# Side-chain preferences at a minibinder interface with SunT

The target is the C39 peptidase domain of SunT, the *Bacillus subtilis* protein that processes and exports sublancin 168. The site is a broad surface of helices, strands and loops, where hydrophobic patches lie among charged side chains and exposed backbone.

Target sequence: QFNSHDCGLACISSILKFHNLNYGIDFLLDLIGDKEGYSLRDLIVIFKKMGIKTRPLELQENKTFEALKQIKLPCIALLEGEEYGHYITIYEIRNNYLLVSDPDKDKITKIKKEDFESKFTNFILEI

Starting 90-residue minibinder: SPPRPSLSPAELAKYGVRPILENDDEVEDPNNPNVRALDRMRAPPAGPASAAAAEFARLFTDEPIPDPDDPPDDERRYRELLEIHRAAQQ

Here is the predicted structure of the unmutated complex.
Amino acid sequence: QFNSHDCGLACISSILKFHNLNYGIDFLLDLIGDKEGYSLRDLIVIFKKMGIKTRPLELQENKTFEALKQIKLPCIALLEGEEYGHYITIYEIRNNYLLVSDPDKDKITKIKKEDFESKFTNFILEI
Amino acid sequence: SPPRPSLSPAELAKYGVRPILENDDEVEDPNNPNVRALDRMRAPPAGPASAAAAEFARLFTDEPIPDPDDPPDDERRYRELLEIHRAAQQ
């Protein structure tokens, strides 16, 4: 069974490895400390401690895919559920779906445009 | 593929996108309302048996989705990203 303790940290690791910076979850835990969950502020602080500039962005509803196509990829998006949020890394934006990394999965997967929009908080971290 | 350059705040505004912070140094100010907003948006770890994990799992699909924006070398691109994803899980 796969246990993703830190979906935010896994997304940071995905961004770093996409850019050929080989830092894993244990390194990130040493930087920020073990927490019951990580906020977007926490993710920004981690990148800042590594000397990496980031830009948290808020997107308007009804323009989500048009806006996403203008953002530097890969980026981190926050989804909202009934009790908890969930981070994903967006690698690519197609016309009808996103190609994403979900830290809870052992594979790259797809999310349809309408499904993403139904859960998206409108908050993106651009790196 | 080469990474896309970041747009300026003025260009982003044309697409209804606003930067939440003017610069990274603002993240250190706990009294900044934008920092507090970023700090409220949390995602705890989702375990494989959690109800939260089941909720989000329904959003994803491996089914083919025909798309005019798929690149000609989609299979190679998928393998490259899969390697990155699996490395990040360790």
């Amino acid at each position: 069974q796969f246990n993703s303790h830190d979906c935010g940290l896994a997304c940071i690791s995905s961004i770093l490895k996409f850019h050929n910076l080989n830092y894993g979850i244990d390194f990130l835990l040493d930087l920020i400390g073990d927490k019951e969950g990580y906020s977007l502020r926490d993710l920004i602080v981690i990148f800042k401690k590594m000397g990496i500039k980031t830009r948290p962005l808020e997107l308007q509803e009804n323009k989500t895919f048009e806006a996403l196509k203008q953002i530097k990829l890969p980026c981190i998006a926050l989804l909202e559920g009934e009790e908890y949020g969930h981070y994903i890394t967006i690698y690519e934006i197609r016309n009808n779906y996103l190609l994403v990394s979900d830290p809870d999965k052992d594979k790259i997967t797809k999310i349809k445009k309408e499904d993403f929009e139904s859960k998206f908080t409108n908050f993106i971290l651009e790196i | 593929s080469p990474p896309r350059p970041s747009l300026s705040p003025a260009e982003l505004a044309k697409y209804g996108v606003r930067p939440i912070l003017e610069n990274d140094d603002e993240v250190e100010d706990p009294n900044n309302p934008n920092v507090r907003a970023l700090d409220r948006m949390r995602a705890p770890p989702a375990g494989p048996a959690s109800a939260a994990a089941a909720e989000f799992a329904r959003l994803f699909t491996d089914e083919p989705i025909p798309d005019p924006d798929d690149p000609p070398d989609d299979e190679r691109r998928y393998r490259e990203l899969l390697e990155i994803h699996r490395a990040a899980q360790q």

All structures and binding outcomes described here come from prediction rather than experiment. Edits always refer to the binder, and each mutant is compared with the current lead, initially the starting design.

## The helical contacts and adjoining loops

The mutant D24W/R86H ranks level with the starting design. In the binder's second helix, tryptophan keeps aspartate's contact with target Lys48 and extends to Gly51, Ile52 and Lys53. In the fifth, histidine loses arginine's hydrogen bond to the target's Asp106 backbone. The two effects may cancel.

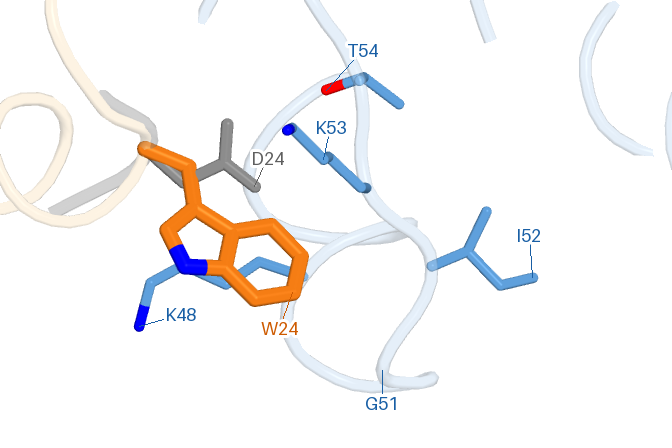
D24W beside target Lys48, Gly51, Ile52 and Lys53, with the old side chain gray, the new one orange and target residues blue. Each close-up shows one of several predicted models, with close polar atoms joined by dashes; only those that persist from model to model count as bonds in the text.

L59Y leaves predicted affinity essentially unchanged. Like leucine, this fourth-helix tyrosine rests against target Ile111, Asp115 and Lys119. It adds a hydrogen bond to that lysine, but binder Glu55 loses its salt bridge there, suggesting an exchange of polar partners.

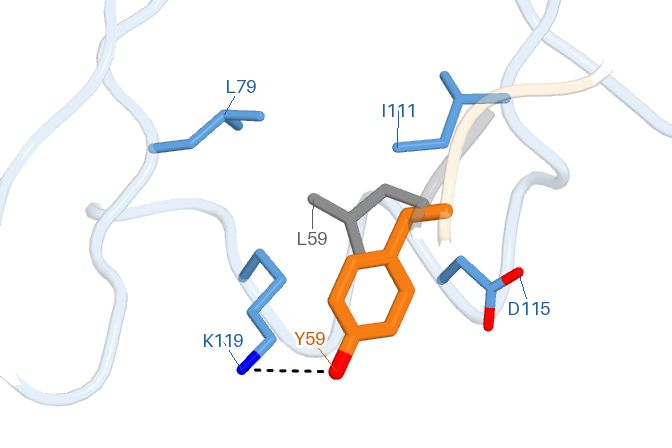
L59Y among target Leu79, Ile111, Asp115 and Lys119.

The predicted effect of P3E/D70I/L82K is neutral. Binder position 3 has no stable partner before or after. Isoleucine in the loop at 70 touches target Arg94 but cannot reproduce aspartate's salt bridge to it or hydrogen bond to Tyr97. Lysine at 82 retains target Ile108 and loses Lys107. These losses appear tolerable.

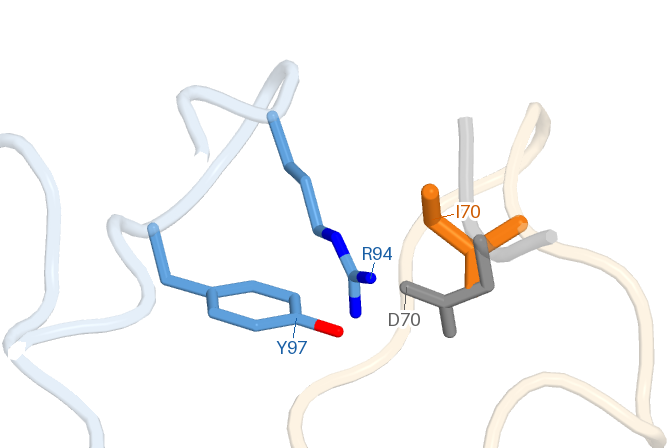
D70I with target Arg94 and Tyr97.

V35W/A46N is expected to reduce affinity. Tryptophan in the third helix meets only target Arg41, as valine does, while the loop asparagine adds hydrogen bonds to target Ser4 and Asp104. These local contacts do not explain the decline, and neither edit is tested alone.

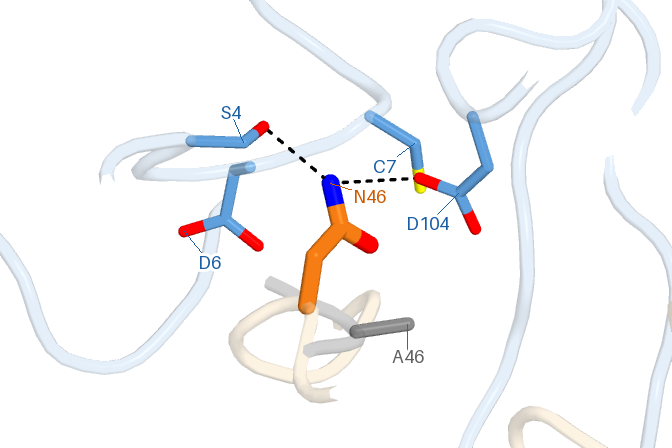
A46N near target Ser4, Asp6, Cys7 and Asp104.

## The strand edge and the central loops

I20L ranks slightly better and becomes the current lead. Just beyond the binder's strand, both residues form a backbone hydrogen bond with target Pro56 and lie against Pro56, Leu57, Glu58 and Phe123. With these partners unchanged, moving the side-chain branch away from the backbone may simply ease the fit.

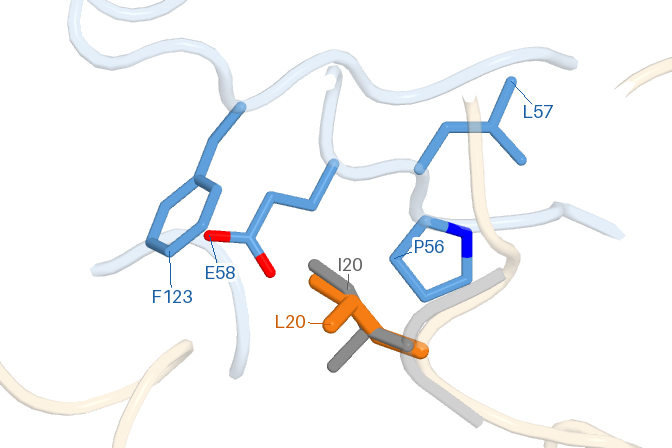
I20L against target Pro56, Leu57, Glu58 and Phe123.

D25E/F60T brings no appreciable predicted change and is set aside. Glutamate in the second helix preserves the salt bridge to target Lys48. In the loop after the fourth helix, threonine trades phenylalanine's broad packing, which includes target Ile88, Val100 and Ile111, for a hydrogen bond to Lys105, while still touching Thr109.

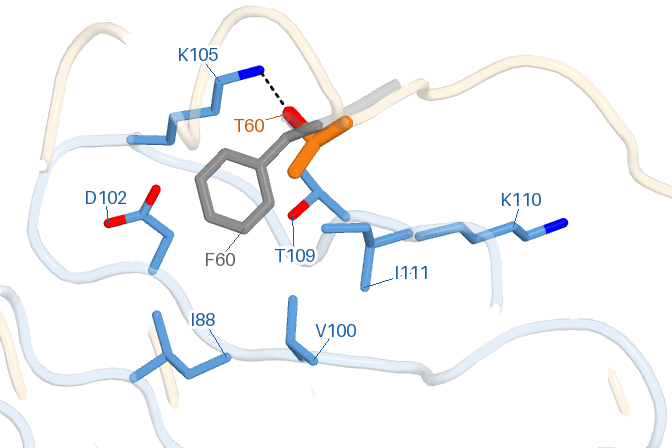
F60T amid target Ile88, Val100, Lys105, Thr109 and Ile111.

The mutant A46T/D70W/Y78W is a predicted loss. The backbone hydrogen bond at binder position 46 shifts from target His5 to Asp6. Tryptophan at 70 forfeits polar bonds to target Arg94 and Tyr97, and tryptophan at 78 loses the hydrogen bond to the target's Ile108 backbone. Since the D70I mutant tolerates the same losses at 70, tryptophan's bulk or the other edits may be responsible.

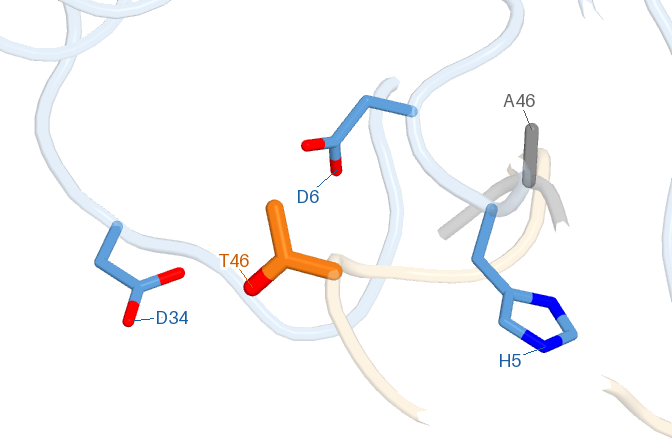
A46T near target His5, Asp6 and Asp34, with the old binder overlaid on the new pose.

D25E/R42T/R86N also ranks worse. Glutamate again pairs with target Lys48, while asparagine loses the bond to the target's Asp106 backbone. Threonine gives up the loop arginine's salt bridge to target Asp42 and hydrogen bonds to Gly37 and Gly85. This seems the likeliest cost, because neutral mutants include comparable changes at 25 and 86.

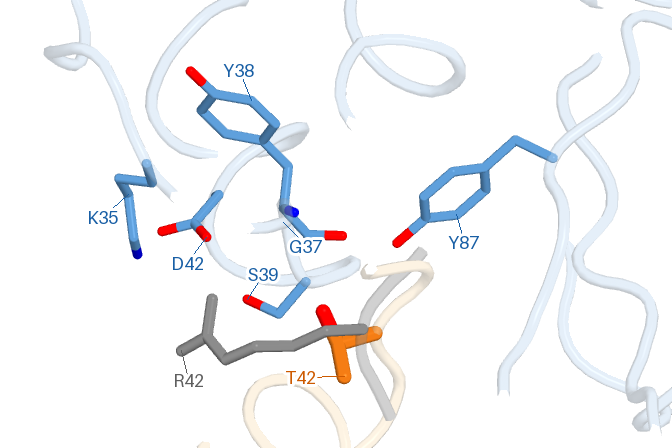
R42T beside target Gly37, Tyr38, Ser39 and Asp42.

F60T/L82N is expected to enhance affinity, and both edits are carried forward. Threonine here contacts only target Thr109 and Ile111. In the fifth helix, asparagine keeps leucine's contacts with target Lys107 and Ile108 and adds a hydrogen bond to the latter's backbone. An amide suits exposed backbone and plausibly contributes, although L82N is never tested alone.

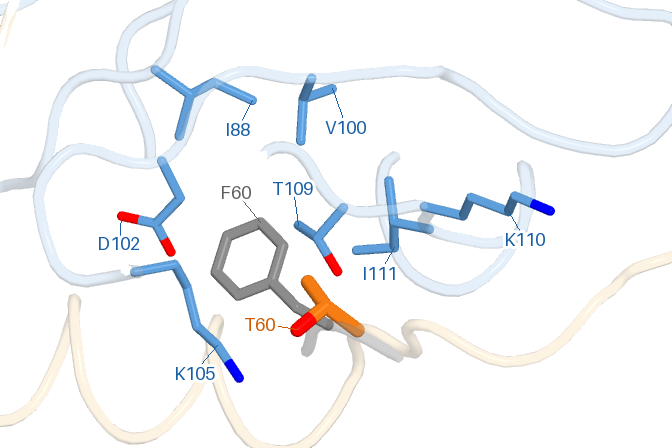
F60T with target Thr109, Lys110, Ile111 and neighboring residues.

P19V/D25E/D74A gives a slight predicted gain and becomes the current lead. Valine, generally better suited to a strand than proline, keeps target Leu57 but loses Arg55. The longer glutamate adds packing to the salt bridge with target Lys48. Alanine, a good helix former, replaces a fifth-helix salt bridge to target Arg94 with a backbone hydrogen bond. Their separate contributions remain unresolved.

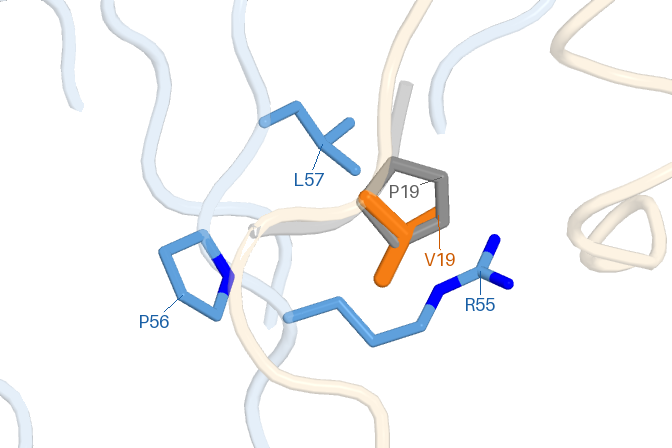
P19V alongside target Arg55, Pro56 and Leu57.

## The terminal segments and their neighbors

R4V/L20F ranks about the same as the current lead. Valine in the amino-terminal loop loses arginine's hydrogen bonds to the backbone of target Lys69 and Ile71. Phenylalanine keeps leucine's partners except target Leu57, so this patch appears to accommodate a ring without evident benefit.

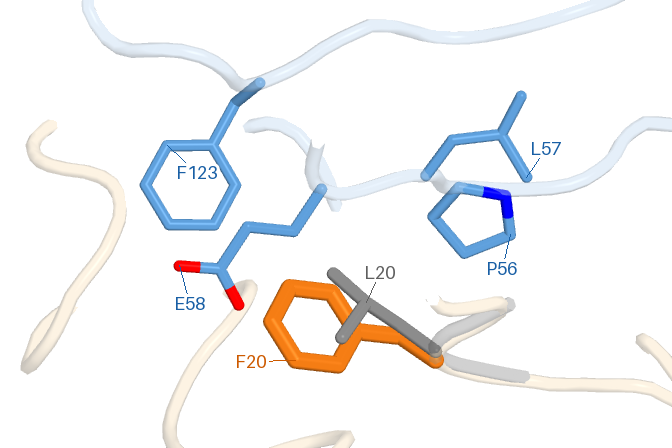
L20F at target Pro56, Leu57, Glu58 and Phe123.

For P44G/Y78R/H85Y, the predicted effect is negative. Glycine loses proline's packing against target Tyr84 and may loosen the loop. Arginine retains the hydrogen bond to target Ile108 but not tyrosine's packing there and at Lys110. At binder position 85, hydrogen bonds to target Ser101 and Lys105 give way to one with Asp102. Any of these could contribute.

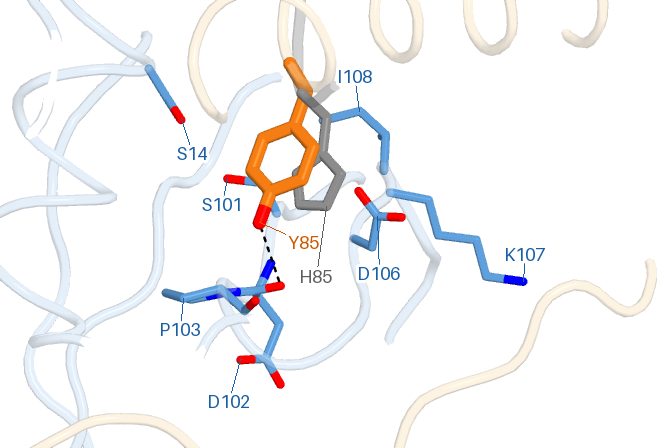
H85Y among target Ser14, Ser101, Asp102 and Ile108.

R4P/T60A is expected to reduce affinity. Proline makes no lasting contact where arginine bonds to the target backbone, and alanine keeps target Thr109 but loses Ile111. Because the R4V mutant tolerates losing arginine, the smaller side chain at 60 or proline's backbone constraint is a likelier cause.

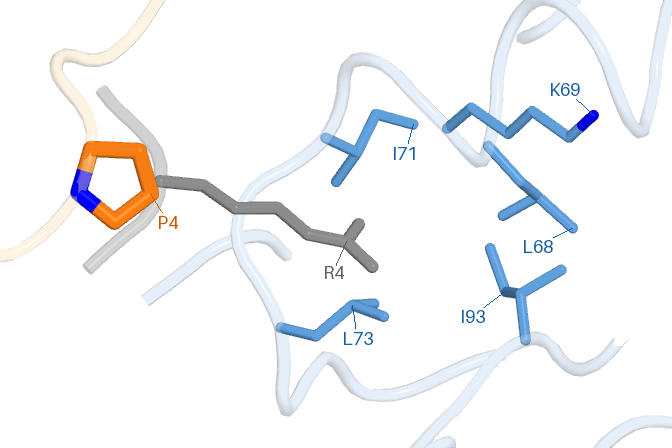
R4P near target Lys69, Ile71 and Leu73.

M41Q/A52E/N82S ranks worse. Glutamine loses the loop methionine's packing against target Leu78 and Gly85, and serine, perhaps too short, loses the hydrogen bond to target Ile108. In the fourth helix, glutamate gains bonds to the backbone of target Glu82, Glu83 and Tyr84, but these do not rescue the combination.

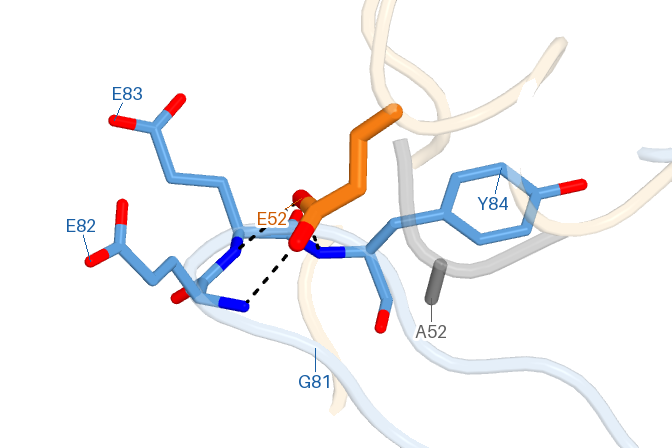
A52E beside target Gly81, Glu82, Glu83 and Tyr84, with the old binder overlaid on the new pose.

P44A/Y78E/N82T yields a slight predicted loss. Alanine exchanges target Tyr84 for Cys7 and backbone bonds with Gly37 and Gly85. Glutamate forms salt bridges with target Arg94 and Lys110 but abandons Ile108, to which threonine still donates or accepts a hydrogen bond. The new polar contacts may partly offset the loss of the two rings.

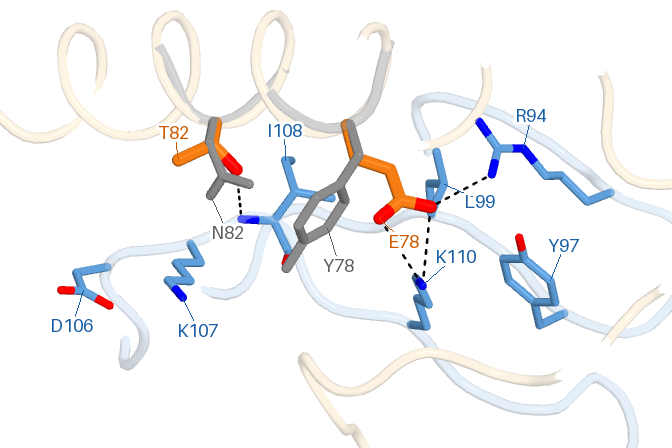
Y78E and N82T with target Arg94, Lys107, Ile108 and Lys110.

## The target's Arg41 helix and its preceding loop

The single edit V27Q ranks worse. Valine in the binder's second helix nestles against target Arg41, Ile44 and Val45. Glutamine keeps the backbone hydrogen bond to that arginine but packs only against the isoleucine, and binder Glu25 loses its salt bridge. A compact nonpolar side chain probably fits this helical face better.

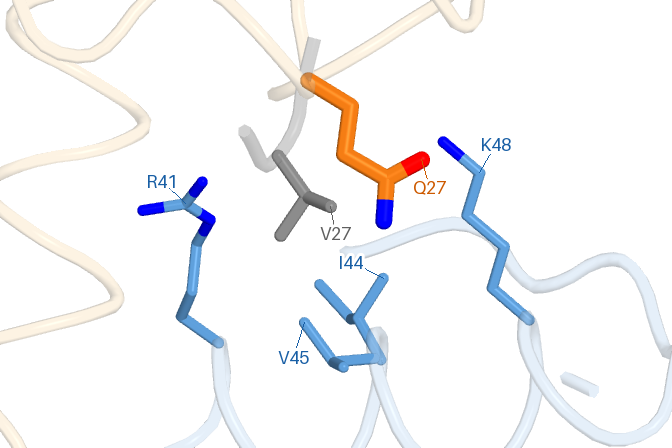
V27Q facing target Arg41, Ile44, Val45 and Lys48.

With M41F/R42K/A53S, the predicted effect is slightly negative. Phenylalanine only grazes target Leu78, against which methionine packs. Lysine keeps arginine's packing but loses the salt bridge to target Asp42 and hydrogen bond to Gly37, suggesting that charge alone cannot replace the guanidinium group. Serine in the fourth helix adds a hydrogen bond to target Asp104, without net benefit.

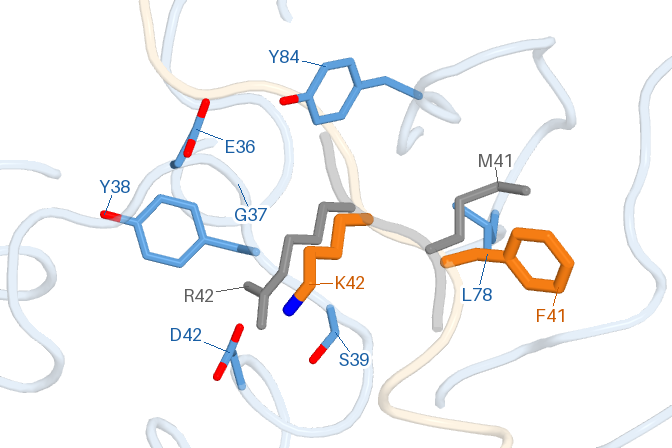
R42K and M41F near target Gly37, Tyr38, Ser39, Asp42 and Leu78.

## The interface as a whole

The best design carries P19V, I20L, D25E, F60T, D74A and L82N. It ranks far better than the start, and its interface is predicted with confidence.

Final sequence: SPPRPSLSPAELAKYGVRVLLENDEEVEDPNNPNVRALDRMRAPPAGPASAAAAEFARLTTDEPIPDPDDPPDAERRYRELNEIHRAAQQ

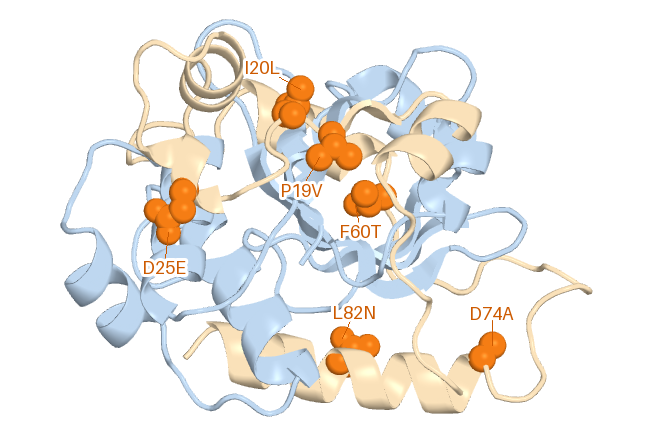
The final complex, with the target pale blue, the binder pale orange and side chains that differ from the start as orange spheres.

The predictions favor a binder that combines hydrogen bonds to exposed target backbone with closely fitted side chains. Along the target's Pro56–Glu58 strand, leucine at binder position 20 is slightly preferred to isoleucine. Against the target's Arg41 helix, nonpolar valine at 27 is preferred to glutamine. These two preferences rest on single edits.

The remaining preferences are inferred from combinations. They point to valine at binder position 19, an acid at 25 facing target Lys48, and a loop bearing flexible methionine at 41, arginine at 42 and proline at 44. Threonine at 60 is favored together with asparagine at 82, which joins binder Tyr78 and His85 in packing and hydrogen bonding around target Ile108.

The models disfavor combinations that replace that loop arginine or methionine, remove the binder's Tyr78 or His85, or trim positions 60 and 82 to alanine and serine. Extra bulk or new hydrogen bonds do not reliably improve predicted affinity, particularly when existing contacts are sacrificed.